Our target is a polymer-forming cytoskeletal protein from Rhizobium rosettiformans. The site we are looking at runs across neighbouring strands and loops, where glycines and methionines lie among polar and charged side chains.

Here is the target: MEFFNKQIEGTLTLEQDLDFHGMINGNLTVPSGRILMMHGMINGDLVVDSGGRAHVAGTVNGTVINHGGEVTVEGTVYAVRDLDLTHPTLIAANAVVRPR

And here is the starting design, a minibinder of 86 residues: MRKLRRKILEILEELEPYIGKEDIYFFKFMTEQIREAKSRDKVLLYAEGMASALRSNGILAEITDEKVIIFNKNNGKVYIVDANAN

Computed backbone of the complex, before any changes:
Amino acid sequence: MEFFNKQIEGTLTLEQDLDFHGMINGNLTVPSGRILMMHGMINGDLVVDSGGRAHVAGTVNGTVINHGGEVTVEGTVYAVRDLDLTHPTLIAANAVVRPR
Amino acid sequence: MRKLRRKILEILEELEPYIGKEDIYFFKFMTEQIREAKSRDKVLLYAEGMASALRSNGILAEITDEKVIIFNKNNGKVYIVDANAN
């Protein structure tokens, strides 16, 4: 798993497992077989494909769109959209789901 | 919102010594975003964006439309800022 703490402008699809402590202005996609530990800030949507895995401890200023991956939210997100109801996003009791 | 931004930045200056090396670059970057913010909503947005980094370093932050509450568990200090201060 690679540590990343810098800023990205634009949309990114993970090509490796990422421990993310930075900021992205754009969308981030977690494809099948990849893992995201999200401790930073996404100004856009987080898209998790079937077979992808994400732990959201940071902030997503957009929608967490789950196409069937393993997704847990402990931080702050605008919205959650589950597209495969057999793999719902797990929202922790301390998580905040609110639009800005 | 100049008062809100000023109070938040003063708090962040006091918090910086508690921020570990994994988060210090992001912490400083987000502090500069707050310094350059031109609206109340941007100040609160970037403060919220720092919450995970603060939590990882023993600092709890609750940001609402009414208040910013920060608790530094490392020294027991509590900060309360009116989110509508101007």

The binder meets the site mainly through two helices. Helix 2 lays the aromatic rings of Y25, F26 and F29 against it, while helix 3 brings L45 and Y46 to target M41, and E48 to target R98 and R100. Every structure and every effect on binding we discuss is a computer prediction, with nothing measured at the bench.

## Candidate 1: L45Y

We begin on helix 3, where binder L45 rests against target M41, and make it a tyrosine. Predicted binding is much weaker, and the binder can no longer be placed reliably. The ring may be too bulky here, though we have no dependable contacts to check that against.

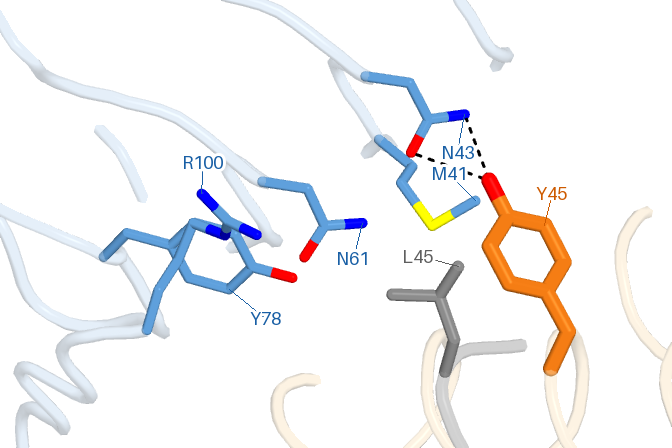
L45Y, with the old side chain in gray, the new one in orange, and target M41, N43, N61, Y78 and R100 in blue. The close-ups each come from a single predicted structure, whose polar contacts are dashed; only those that persist from model to model count as bonds in the text.

## Candidate 2: F29W

On helix 2, binder F29 lies against target Q7 and M23. What happens with tryptophan? The modelled interaction gets far weaker, and no convincing bound arrangement emerges. Both residues are aromatic, so the size or shape of the double ring is the likely difficulty.

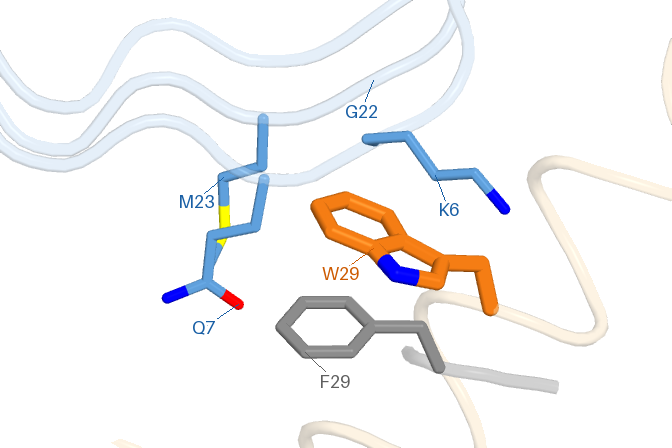
F29W beside target K6, Q7, G22 and M23.

## Candidate 3: L45E

Now we put a negative charge where binder L45 touches target M41. Predicted affinity is essentially unchanged, so the starting design remains the running best. The glutamate hydrogen bonds to target N43, and the binder shifts, bringing its F26 onto target M41 but losing the hydrogen bond from its D23 to target H21. This position seems able to trade a greasy contact for a polar one.

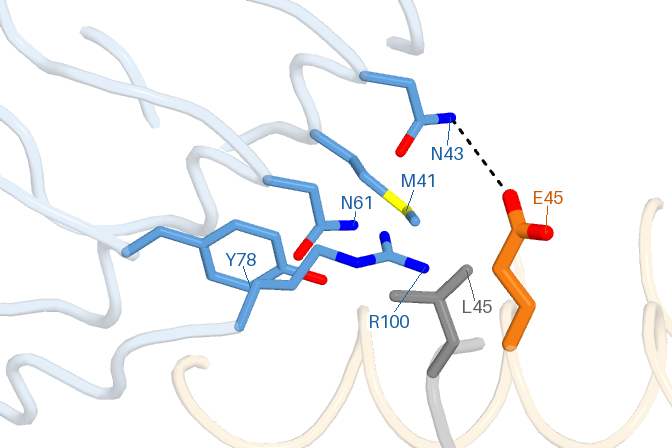
L45E among target M41, N43, N61, Y78 and R100.

## Candidate 4: F26L

Binder F26 covers target H21, G22 and G40, and this mutation makes it a leucine. Predicted affinity decreases sharply, leaving no trustworthy pose. Glycines have no side chain and leave their backbone exposed, so a flat ring probably covers them better than a branched side chain can.

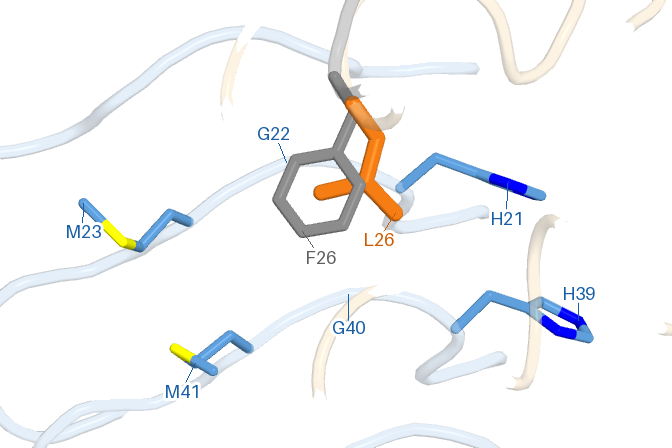
F26L facing target H21, G22, M23, H39, G40 and M41.

## Candidate 5: E48R

Binder E48 forms salt bridges with target R98 and R100, a hydrogen bond to target T76 and a backbone hydrogen bond to target T59. Arginine reverses its charge. Predicted binding stays about level, and the mutation is not kept. The arginine finds no lasting partner, while the binder moves so that its Y25, F26 and F29 pick up target F3, M41 and N5, respectively. That repacking may offset the lost bonds.

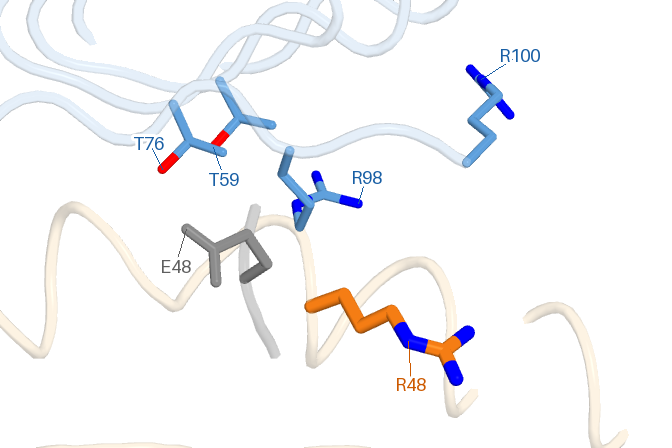
E48R near target T59, T76, R98 and R100.

## Candidate 6: E22R

We try the same reversal on helix 2, where binder E22 touches target F3 and sits near the negative charge of target D19. Predicted binding is stronger, and E22R becomes the running best on which we now build.

The arginine lies against target H39, and the binder resettles. Its Y25 moves from target N5 to F3, its F26 from target G22 to M41, and its F29 gains target N5, while its D23 lets go of target H21. Similar shifts came with L45E and E48R without any benefit, so the likelier explanation is local: relief of charge repulsion, perhaps helped by the new histidine contact.

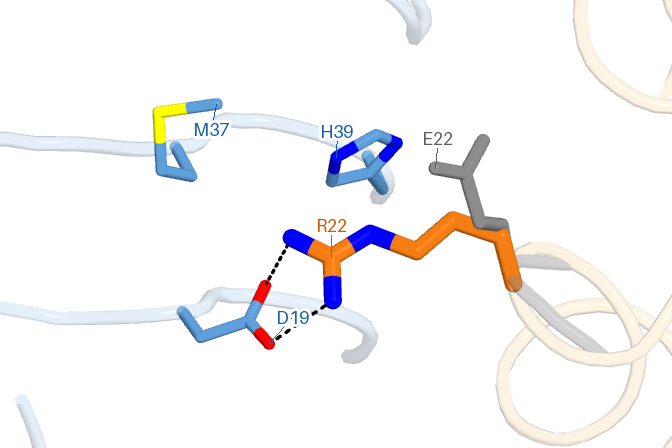
E22R with target D19, M37 and H39, the old binder laid onto the new pose.

## Candidate 7: F29W

In the running best, binder F29 spans target N5, K6, Q7, G22 and M23. We try tryptophan in this setting. The mutation is predicted to impair binding. Of those partners, the larger ring keeps only Q7 and M23, and the binder shifts, losing the backbone hydrogen bond between its G49 and target T59. Tryptophan apparently cannot fit without disturbing the other helix as well.

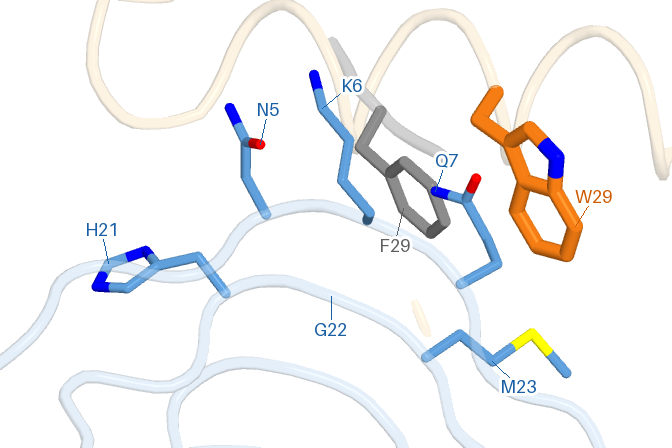
F29W against target N5, K6, Q7, H21, G22 and M23.

## Candidate 8: R55V

Binder R55, on helix 3, only grazes target E74, G75, T76, N94 and V96. We change it to valine. The modelled interaction gets much weaker, and the binder's placement becomes uncertain. Such light contacts hardly explain so large an effect, but arginine's reach and polar tip may matter near these loops.

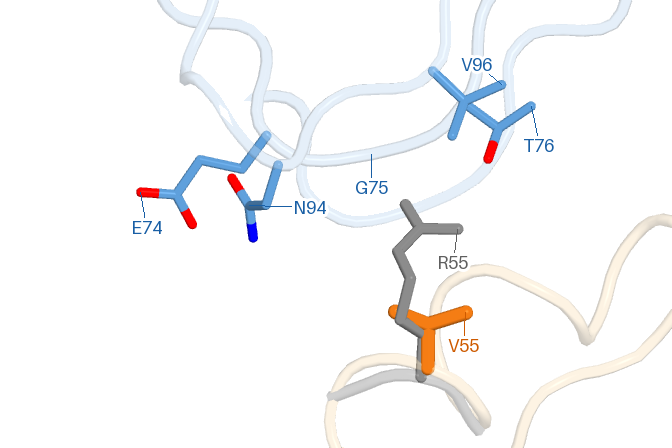
R55V alongside target E74, G75, T76, N94 and V96.

## Candidate 9: L45M

Back at binder L45, still against target M41, we substitute the longer, more flexible methionine. Predicted affinity decreases. The new side chain merely brushes target M41 and N43, so it may give up leucine's packing without getting a hydrogen bond in return.

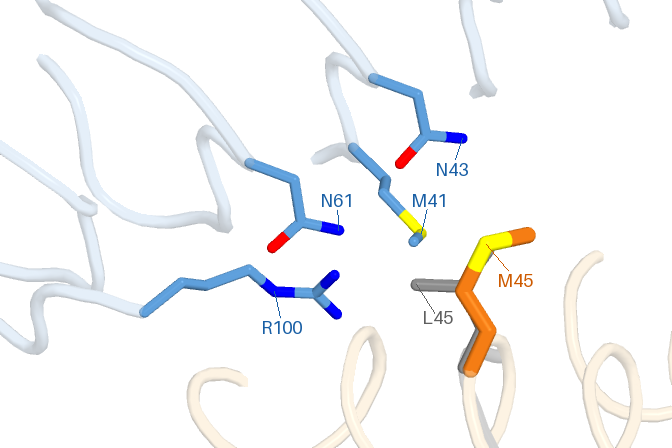
L45M next to target M41, N43, N61 and R100.

## Candidate 10: F26T

Binder F26 now sits on target H21, G40 and M41, and here it becomes a small, polar threonine. Predicted binding is far weaker. Threonine does make hydrogen bonds, to target H21 and the backbone of target H39, but the ring's packing is gone, as is the bond from binder G49 to target T59. New hydrogen bonds appear to be poor compensation for this broad aromatic surface.

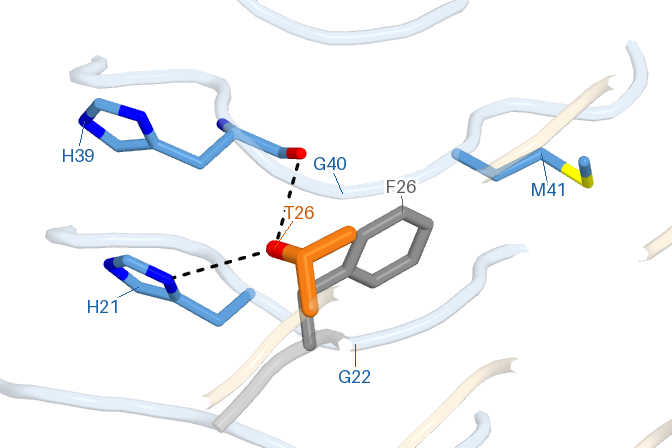
F26T with target H21, G22, H39, G40 and M41.

## Candidate 11: M30I

Binder M30, on helix 2, makes only glancing contact with target M23 and M41. Suppose we use isoleucine, a hydrophobic residue of similar size. We see a large decrease in predicted affinity. Isoleucine still skims target M41, so the contacts say little about why. Branching close to the backbone may fit poorly where methionine can bend.

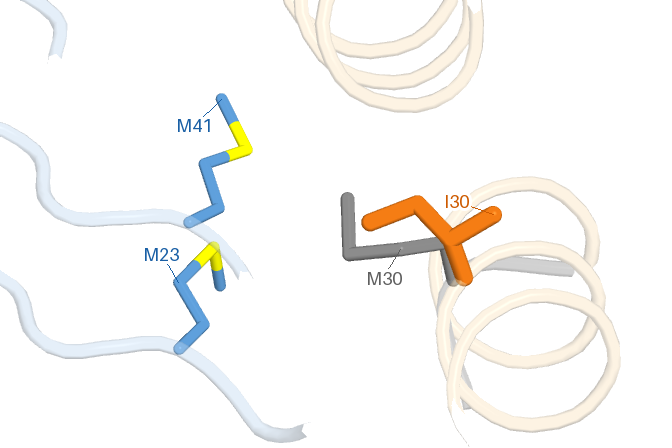
M30I beside target M23 and M41.

## Candidate 12: L45V

This time we shorten binder L45, the neighbour of target M41, to valine. The modelled interaction is about as strong as before, and we keep the leucine. Valine lightly touches target M41, N61 and R100, and the binder slides, its R22 leaving target H39 for F3. Both valine and methionine loosen the contact with target M41, so that loss alone cannot explain their different outcomes.

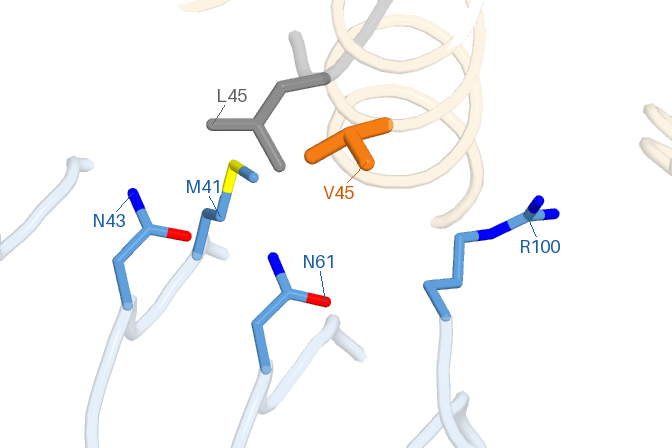
L45V near target M41, N43, N61 and R100.

## Candidate 13: F26L

With E22R in place, we revisit leucine at binder F26, whose ring contacts target H21, G40 and M41. This is predicted to impair binding severely. Leucine rests on target G22 alone, and the binder shifts, pulling its R22 off target H39 and its Y25 off target F3. Taken with threonine, this suggests that the ring helps seat the whole helix.

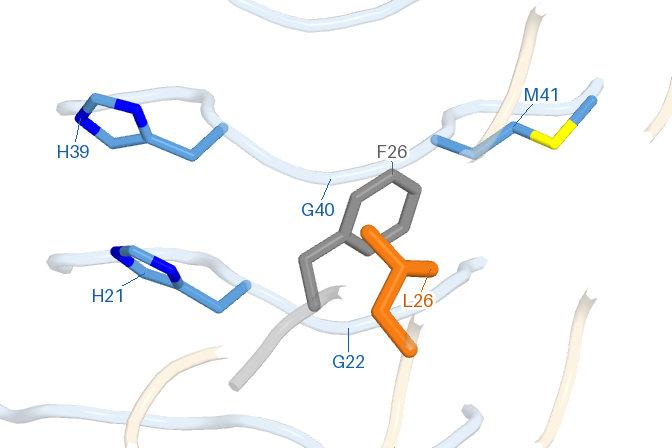
F26L among target H21, G22, H39, G40 and M41.

## Candidate 14: E48L

In the running best, binder E48 lies against target R98 and forms a salt bridge with it. Leucine makes the position nonpolar. Predicted binding is weaker. The leucine scarcely reaches target T59, although binder R55 gains a contact with target V96. Losing the salt bridge is a plausible cause, but E48R was tolerated in the starting design, so the cost may depend on the pose or on having a greasy residue in polar surroundings.

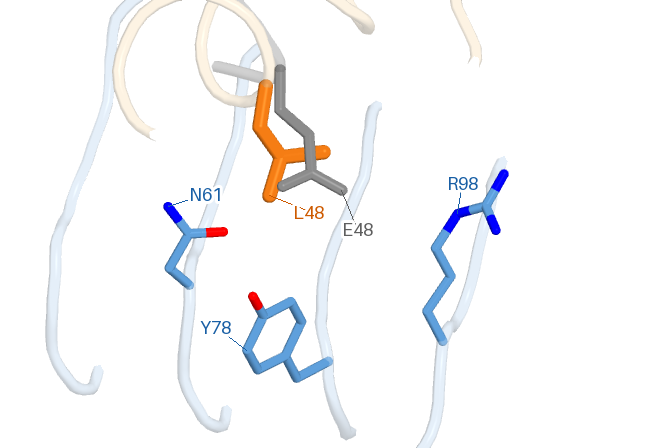
E48L with target N61, Y78 and R98.

## Candidate 15: M30F

Next we put phenylalanine at binder M30, which sits just within reach of target M23 and M41. Predicted affinity decreases steeply, with no reliable complex to inspect. Since a ring and a branched side chain both fare badly, we might infer that this space suits a slender, flexible one.

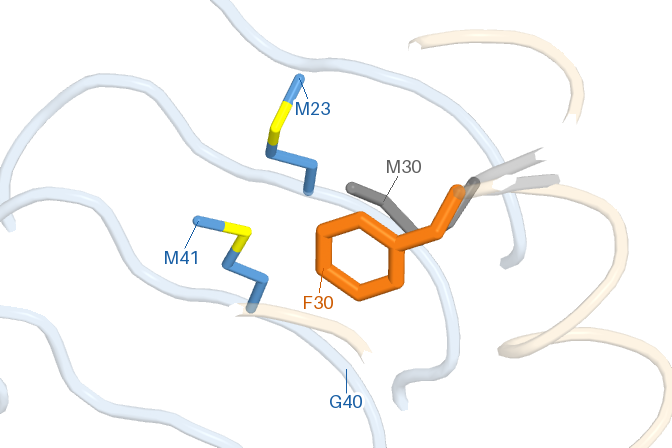
M30F with target M23, G40 and M41, the variant laid onto the earlier design's pose.

## Candidate 16: R55K

Binder R55 skirts target E74, G75, T76, N94 and V96. Lysine offers the same charge with a different tip. The modelled interaction gets far weaker. Lysine holds no stable contact, and the binder moves, its R22 losing target H39 and its F26 losing target M41. Positive charge alone seems insufficient, which points to arginine's longer reach and its flat guanidinium group, rich in hydrogen bond donors.

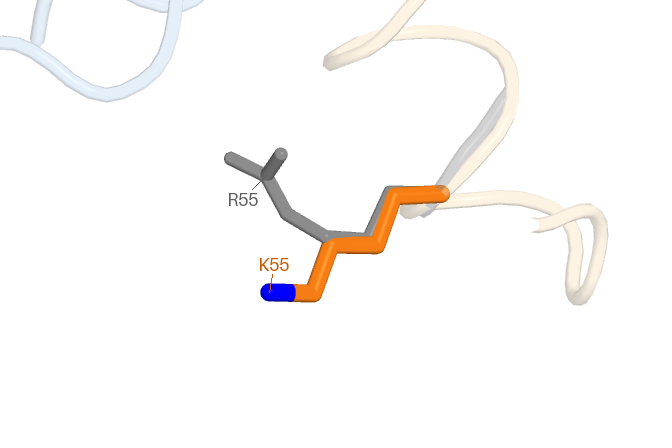
R55K, with the old binder laid onto the new pose and no target residue near enough to be drawn.

## Candidate 17: S52P

On helix 3, binder S52 touches target G58 and hydrogen bonds to both the side chain and the backbone of target T76. We replace it with proline. Predicted binding is much stronger, and S52P joins E22R in the running best.

Proline gives up those hydrogen bonds and nestles against target G58, G75 and T76, while binder R55 gains a hydrogen bond to the backbone of target N94. We usually avoid proline within a helix, but here its compact ring probably matches the exposed glycine surface, and it may help position the arginine a turn away.

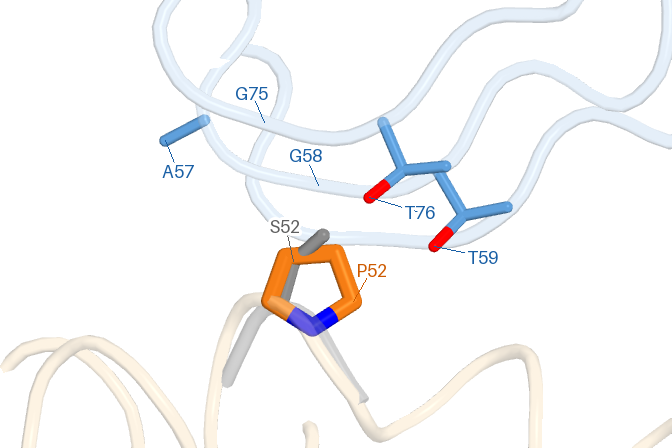
S52P facing target A57, G58, T59, G75 and T76.

## What this target wants

The best design overall is E22R/S52P, whose predicted binding is much stronger than the starting design's and whose interface is modelled with confidence.

Here is its sequence: MRKLRRKILEILEELEPYIGKRDIYFFKFMTEQIREAKSRDKVLLYAEGMAPALRSNGILAEITDEKVIIFNKNNGKVYIVDANAN

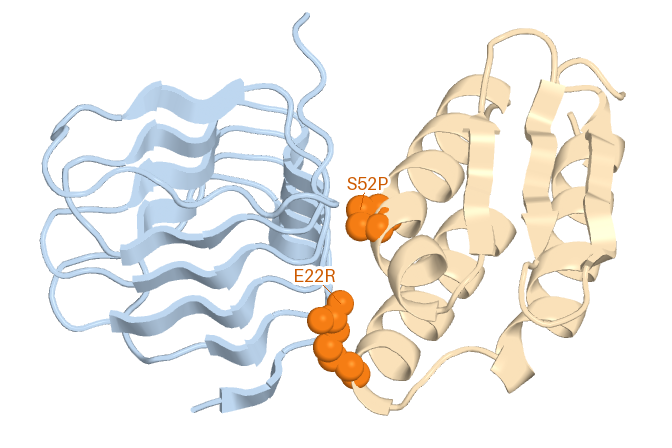
The whole final complex, with the target in pale blue, the binder in pale orange and the E22R/S52P side chains as orange spheres.

On binder helix 2, the predictions favor two phenylalanines: F26 over target H21, H39, G40 and M41, and F29 across target N5, K6, Q7, G22 and M23. They favor a flexible methionine at binder position 30, and arginine over glutamate at position 22, where in the final complex it touches target H39 and forms a salt bridge with target E74.

On binder helix 3, they favor a compact proline at position 52 against target G58 and G75, and an arginine at position 55, which ends up hydrogen bonding to the backbone of target E74, G75 and N94. Binder E48 pairs with target R98 and is preferred to leucine. Binder position 45 is more permissive, accepting glutamate or valine in place of leucine, though not tyrosine or methionine. Binder Y25, Y46 and G49 also contact the target, but no mutation tests them.

The predictions warn against removing the binder's ring at position 26, enlarging it at 29, putting a branched or aromatic residue at 30, or shortening the arginine at 55, even to lysine. Overall, they favor closely fitting rings on this target's glycine-rich surface, flanked by arginines that reach its polar loops.